User: How does a nanobody grip a surface where greasy, aromatic and charged side chains sit together on strands edged by loops? That is the problem at this site on a DUF2185 domain-containing protein from an Actinomycetes bacterium.

The target is MSFNDPEHTMAFTTRRVTEQNYPVLVVSHDAEDGAWQFLCGTTNDPKEGVTEALGSMLERHPEIEELADLPLGWIAWREDETSAWIREPRPG

The starting nanobody is QVQLQESGGGLVQPGGSLRLSCAASGTIDDSYLLGWYRQAPGKERELVASISGTDSLRYAESVEGRFTISRDNVKNTLYLQMNSLKPEDTAMYYCRDIEYGSWGQGTQVTVSS

Folding the sequences together gives this model.
Amino acid sequence: MSFNDPEHTMAFTTRRVTEQNYPVLVVSHDAEDGAWQFLCGTTNDPKEGVTEALGSMLERHPEIEELADLPLGWIAWREDETSAWIREPRPG
Amino acid sequence: QVQLQESGGGLVQPGGSLRLSCAASGTIDDSYLLGWYRQAPGKERELVASISGTDSLRYAESVEGRFTISRDNVKNTLYLQMNSLKPEDTAMYYCRDIEYGSWGQGTQVTVSS
């Protein structure tokens, strides 16, 4: 695993990503606590929010491995699963 | 859940200007990835401009140099200043919280002579 975090590190995601095969379209690496977030970009409903082990996320969505070097305080997003990632700083 | 409402659309002649506003129901700040999209009749929605952080602005090639995205975190409002408008800019314009996928209801911009 190319992420520096251990495989058991819990990441934030949605049920659509983990249960409904929605692609990951937005990824953030929080500057303050180092948390990872892997989102589908289709829901902001808190009831859809879940946590999942980083190792499990990589197994289901191997495309996120490209973002293992995303720096603290950055976000990456793409329009669809065939598009290249756009990486941007996210101060805060 | 942030709710978004666009305003400021209308009918304008080619070469004219409009300023679109997007009011958010909750607090937005520089950490939000926000954008303006547009959809012309019979076409897919397309990204027009996005803003993330104080230095991270992106524009579609077709609007670069003519449109400016900005936000006012005190007013919880996203803006799109549209200058040098062309007939091909005619579309329904939507603001979006890109990270979570929330959409506004849209505001119509029509550029016609």
């Amino acid at each position: 695993m190319s992420f520096n975090d251990p495989e058991h590190t819990m990441a934030f995601t949605t049920r659509r990503v983990t249960e409904q095969n929605y692609p990951v379209l937005v990824v953030s690496h929080d500057a303050e606590d180092g948390a990872w977030q892997f989102l589908c970009g289709t829901t902001n409903d808190p009831k859809e929010g879940v946590t999942e082990a980083l190792g499990s996320m990589l197994e289901r969505h191997p495309e996120i491995e490209e973002l293992a070097d995303l720096p603290l305080g950055w976000i990456a997003w793409r329009e669809d699963e065939t598009s290249a990632w756009i990486r941007e700083p996210r101060p805060g | 859940q942030v709710q978004l409402q666009e305003s400021g659309g209308g009918l304008v002649q080619p070469g004219g200007s409009l300023r679109l506003s997007c009011a958010a129901s909750g607090t937005i700040d520089d950490s939000y990835l926000l954008g303006w999209y547009r959809q012309a009749p019979g076409k897919e929605r397309e990204l027009v401009a996005s803003i993330s952080g104080t230095d991270s602005l992106r524009y579609a090639e077709s609007v670069e140099g003519r449109f400016t995205i900005s936000r006012d975190n005190v007013k919880n409002t996203l803006y799109l200043q549209m200058n040098s408008l062309k007939p091909e800019d005619t579309a329904m314009y939507y603001c979006r919280d890109i990270e979570y996928g929330s959409w506004g209801q849209g505001t119509q911009v029509t550029v016609s002579s």

Reply: It needs to cover nonpolar patches while giving buried polar groups partners. All structures and binding effects here come from computation, not measurement. Numbering is sequential along each chain, not an antibody scheme, and every swap is in the binder.

User: In CDR1, Ser31's backbone hydrogen-bonds to target Arg90, and Leu33 rests on target Ile75 and Trp77. Is binding impaired by Ser31→Tyr with Leu33→Met?

Reply: Yes, in the prediction. No reliable pose emerges, so neither swap can be singled out. The starting design remains the current lead.

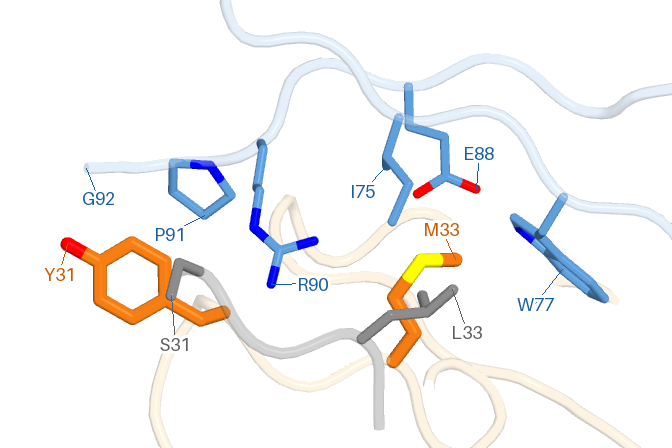
Leu33→Met and Ser31→Tyr near target Ile75, Trp77 and Arg90, with old side chains gray, new ones orange and target residues blue. Only one of the repeated predictions is pictured each time, with dashes for its possible hydrogen bonds; the text follows the consensus of the predictions, so the two can differ.

User: Tyr32 has no steady contact, while Ser102 in CDR3 hydrogen-bonds to target Asn44. Is Tyr32→Thr with Ser102→Val neutral?

Reply: No, it's predicted to be beneficial, and both swaps carry forward. Val102 packs against Asn44, while Thr32 makes no steady contact. Binder Arg96 gains a salt bridge to target Glu79, and binder Gly101 a backbone hydrogen bond to target Gly41, though Leu33 leaves Ile75. CDR3 may sit better, but either swap could be responsible.

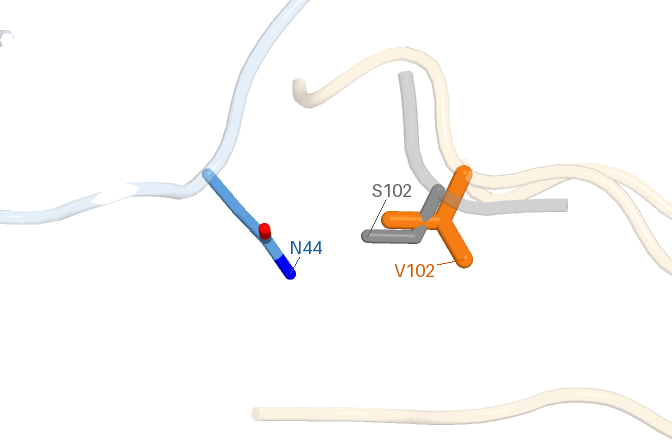
Ser102→Val beside target Asn44.

User: Ile98 lies against target Trp77. Tyr100 covers target Leu39 and Asn44, and pairs backbones with Thr43. Would Ile98→Met with Tyr100→Gln make binding worse or better?

Reply: Much worse, by prediction, with no trustworthy pose. Trading a branched side chain and a ring for flexible chains may loosen both patches.

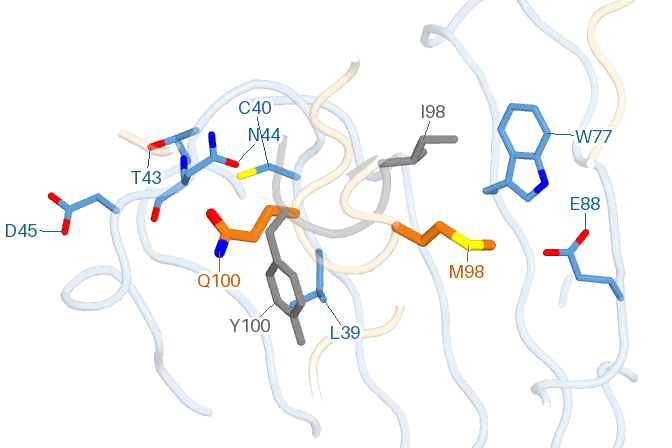
Tyr100→Gln and Ile98→Met near target Leu39, Asn44 and Trp77.

User: Ser56 in CDR2 grazes target Glu88 and Pro89. Arg96 bonds to target Gly41's backbone and Glu79. True or false: Ser56→Gly with Arg96→Tyr would outperform the current lead.

Reply: False, it's expected to underperform badly, and its placement is uncertain. I suspect the loss of arginine's charge and hydrogen bonding, though that swap isn't isolated.

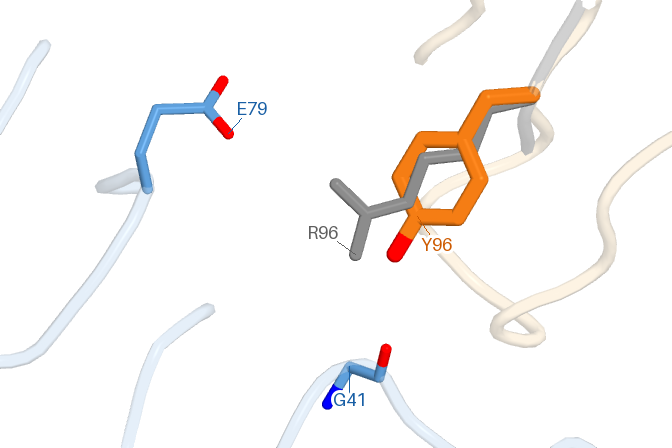
Arg96→Tyr near target Gly41 and Glu79, with the variant overlaid on the earlier design's pose.

User: Leu33 now contacts only target Trp77. Does Leu33→Val alone impair binding?

Reply: Yes, predicted binding weakens, and no dependable pose appears. Valine is also greasy, but shorter and branched nearer the backbone, so it probably fits the indole ring less well.

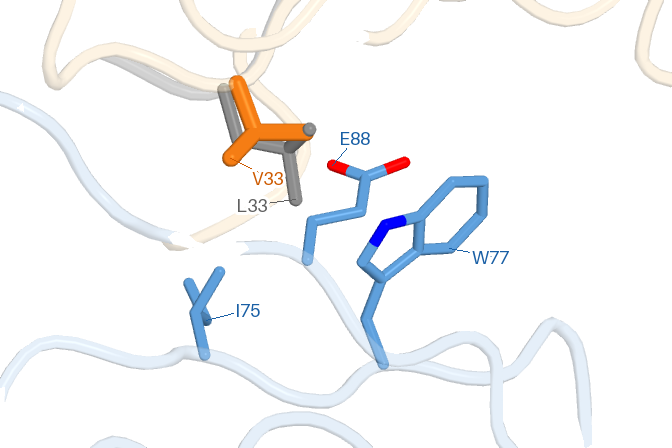
Leu33→Val near target Ile75 and Trp77.

User: Arg58 packs against target Ile86 and Glu88, forming a salt bridge with the latter. Glu99 lies on target Val26 and Leu39 and pairs with Arg90. Is Arg58→Met with Glu99→Ile neutral?

Reply: No, it's computed to be highly detrimental, with the pose unresolved. Neither replacement can form a salt bridge, which plausibly outweighs any extra greasy contact.

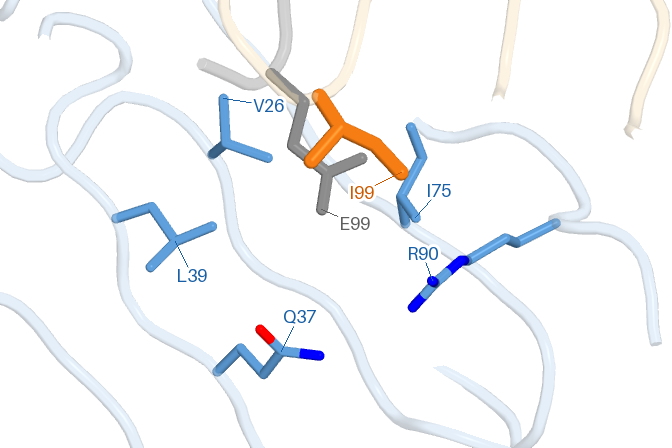
Glu99→Ile near target Val26, Leu39 and Arg90.

User: Suppose Glu99→Ile comes with Tyr100→Gly, changing both residues that touch target Leu39. Worse or better?

Reply: Far worse in the model, which finds no convincing arrangement. Removing both the ring and Arg90's charge partner probably leaves CDR3 little grip.

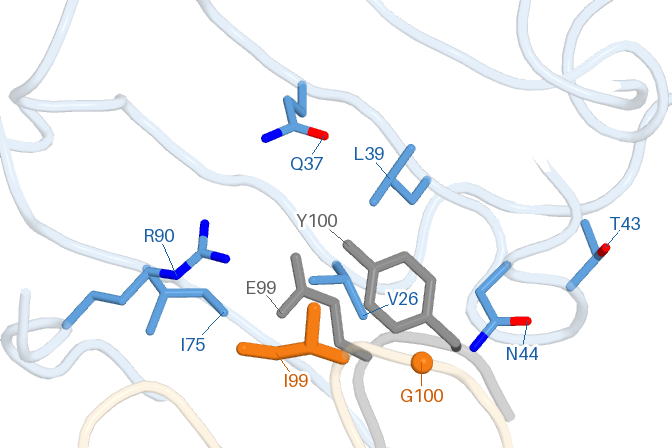
Glu99→Ile and Tyr100→Gly near target Leu39, Asn44 and Arg90.

User: Gly101 shares a backbone hydrogen bond with target Gly41. True or false: Gly101→Asp would beat the current lead.

Reply: False, it's predicted to fall far behind, without a settled pose. Such a close backbone approach may leave no room for a side chain.

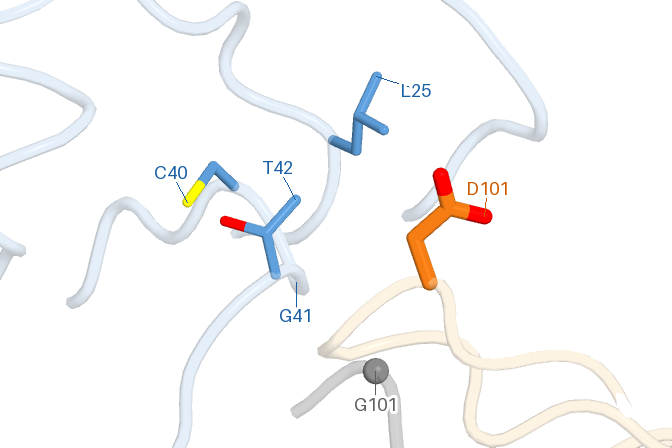
Gly101→Asp near target Gly41 and Thr42.

User: Ile98 touches target Trp77. Is binding impaired by Ile98→Lys?

Reply: Yes, severely, according to the prediction, and no pose is credible. Lysine can pair with aromatic rings, but this spot seems to need isoleucine's compact, nonpolar shape.

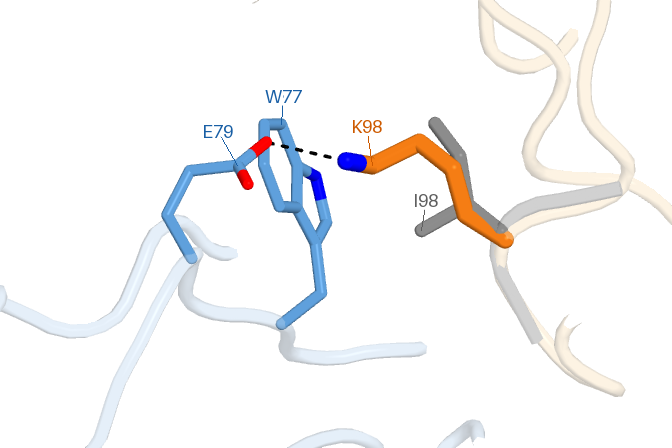
Ile98→Lys near target Trp77 and Glu79.

User: Leu33 meets target Trp77, and Tyr100 meets target Leu39 and Asn44. Is Leu33→His with Tyr100→Leu a neutral change?

Reply: No, the expected loss is large, and the docking is unclear. Histidine adds polarity beside the indole, while leucine lacks tyrosine's flat face. Either could hurt.

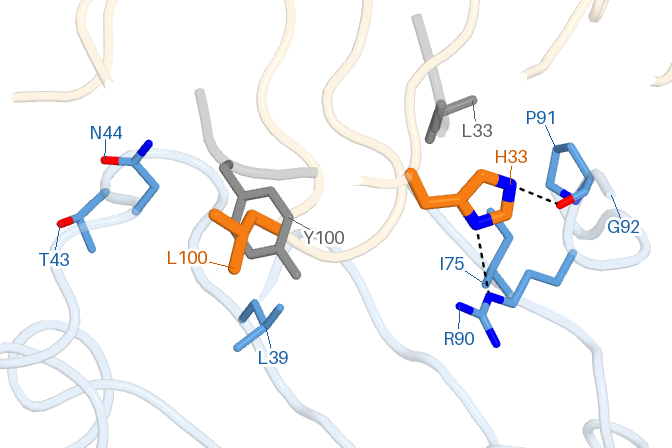
Tyr100→Leu and Leu33→His near target Leu39, Asn44 and Ile75.

User: With Ile98 on target Trp77 and Glu99 paired to target Arg90, would Ile98→Tyr plus Glu99→Arg bind worse or better?

Reply: Much worse, as modelled, with no reliable placement. The charge reversal likely repels Arg90, and tyrosine may crowd Trp77.

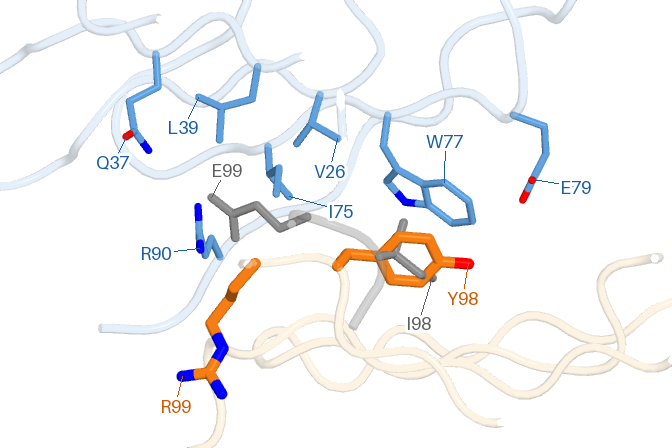
Glu99→Arg and Ile98→Tyr near target Trp77 and Arg90, with the variant overlaid on the earlier design's pose.

User: Arg58 pairs with target Glu88, and Tyr100 covers target Leu39. True or false: Arg58→Pro with Tyr100→Phe would outperform the current lead.

Reply: False, it's predicted to underperform, and its pose is doubtful. Phenylalanine keeps the ring, so proline, which removes the charge and constrains the backbone, is the likelier but unproven cause.

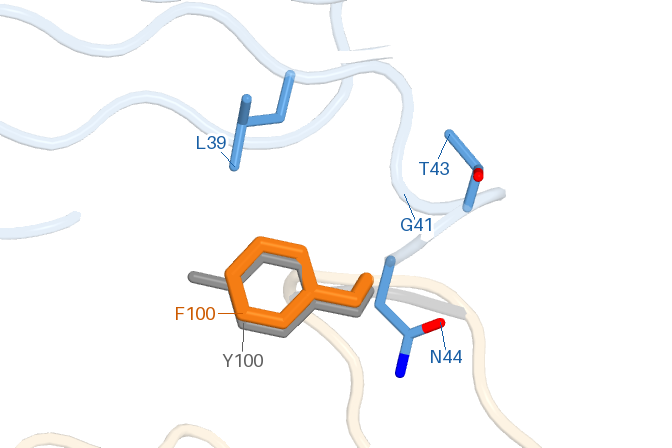
Tyr100→Phe near target Leu39, Thr43 and Asn44.

User: Does Tyr100→Phe impair binding when combined with Glu99→Ile, at the partner of target Arg90?

Reply: Yes, that pair greatly weakens computed binding and yields no firm pose. Every variant with Ile99 has fared very poorly, which suggests the glutamate matters, although it never changes alone.

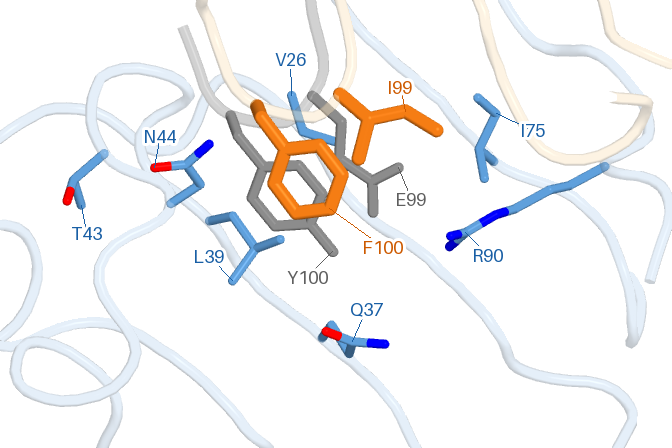
Glu99→Ile and Tyr100→Phe near target Val26, Leu39 and Arg90.

User: In the current lead, Ser31 rests against target Arg90, and Tyr100 against target Leu39 and Asn44. Is Ser31→Gly with Tyr100→Trp neutral?

Reply: No, it's predicted to help, and both swaps join the lead. Trp100 keeps that packing and the backbone bond to target Thr43, while Gly31 brushes target Arg90 and Pro91. The Arg96 salt bridge and Gly101 hydrogen bond disappear, so the contacts don't readily explain the gain. A broader ring may cover the patch better, but glycine could also contribute.

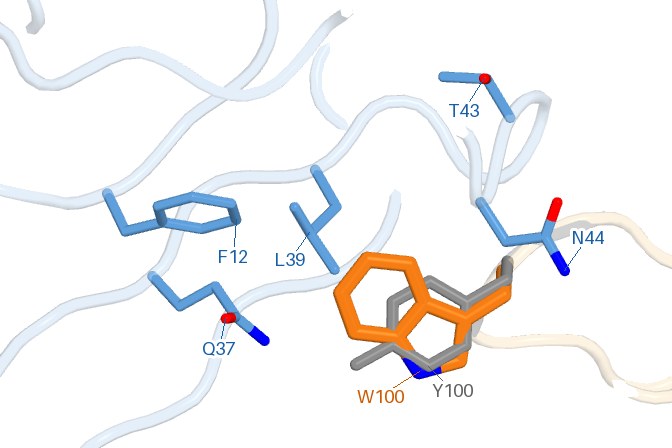
Tyr100→Trp near target Phe12, Leu39 and Asn44.

User: Ser52 in CDR2 hydrogen-bonds to target Glu88. Would Ser52→Leu make binding worse or better?

Reply: Far better, by prediction, and this becomes the current lead. Leu52 packs against target Glu88, Arg90 and Pro91. Covering the proline ring and the carbon stems of the charged residues probably repays more than an exposed hydrogen bond, for which water competes.

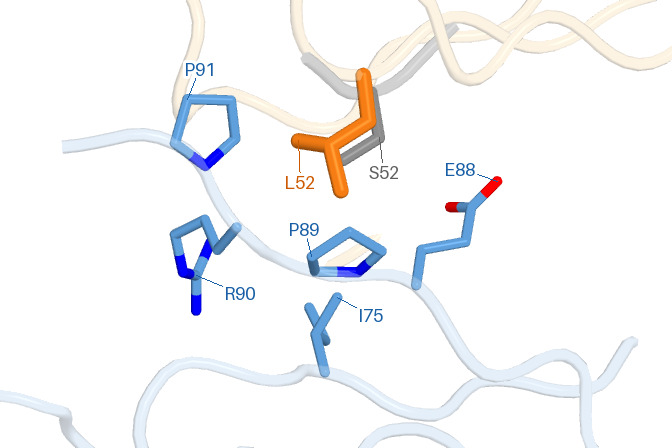
Ser52→Leu near target Glu88, Arg90 and Pro91.

User: Gly101 now only skims target Gly41 and Thr42. True or false: Gly101→Met would outperform the current lead.

Reply: False, it's expected to do far worse. Met101 packs against both residues, but binder Arg96 loses its bond to Gly41, and binder Val102 leaves target Asn44. The side chain seems to wedge the loops apart.

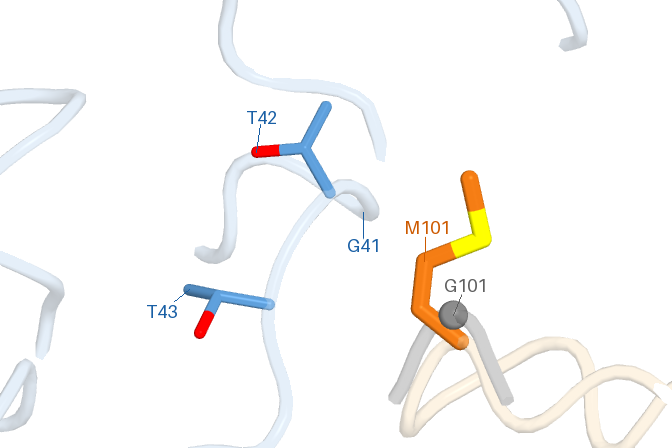
Gly101→Met beside target Gly41 and Thr42.

User: With Ile98 on target Trp77 and Gly101 near target Gly41 and Thr42, is binding impaired by Ile98→Leu plus Gly101→Leu?

Reply: Yes, sharply, in the prediction. Leu98 still touches Trp77, and Leu101 packs against Gly41 and Thr42. Binder Leu47 gains a backbone hydrogen bond to target Glu79, and binder Arg58 reaches Trp77. However, binder Tyr37 loses Glu79, and Leu52 loses target Arg90. Bulk at 101 may shift the interface, leaving Leu98's own effect unknown.

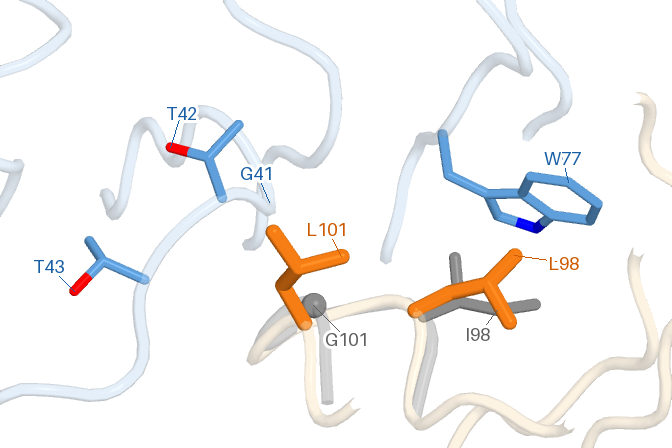
Gly101→Leu and Ile98→Leu near target Gly41, Thr42 and Trp77.

User: Which design is best overall?

Reply: The one carrying Ser31→Gly, Tyr32→Thr, Ser52→Leu, Tyr100→Trp and Ser102→Val. Its predicted binding is far better than the start's, with a confidently modelled interface.

Its sequence is QVQLQESGGGLVQPGGSLRLSCAASGTIDDGTLLGWYRQAPGKERELVASILGTDSLRYAESVEGRFTISRDNVKNTLYLQMNSLKPEDTAMYYCRDIEWGVWGQGTQVTVSS

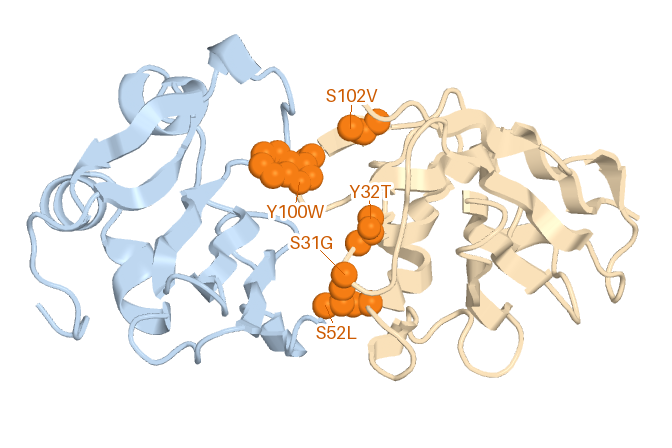
The final complex, with the target pale blue, the binder pale orange and side chains that differ from the start as orange spheres.

User: What does this target want from a binder?

Reply: The predictions favor well-fitted nonpolar side chains around target Trp77, notably binder Leu33 and Ile98. Leucine at binder position 52, against target Glu88, Arg90 and Pro91, is the clearest single gain. With less certainty, since they only changed in pairs, they favor tryptophan at 100 over target Leu39 and Asn44, valine at 102, glycine at 31 and threonine at 32.

They also favor keeping the polar partners: binder Glu99 with target Arg90 and Gln37, binder Arg58 with target Glu88, and binder Arg96 with target Gly41's backbone. They argue against shortening Leu33, putting lysine at 98, or removing or reversing the charge at 99. Position 101 appears best left as glycine, since even side chains that add packing there cost contacts elsewhere.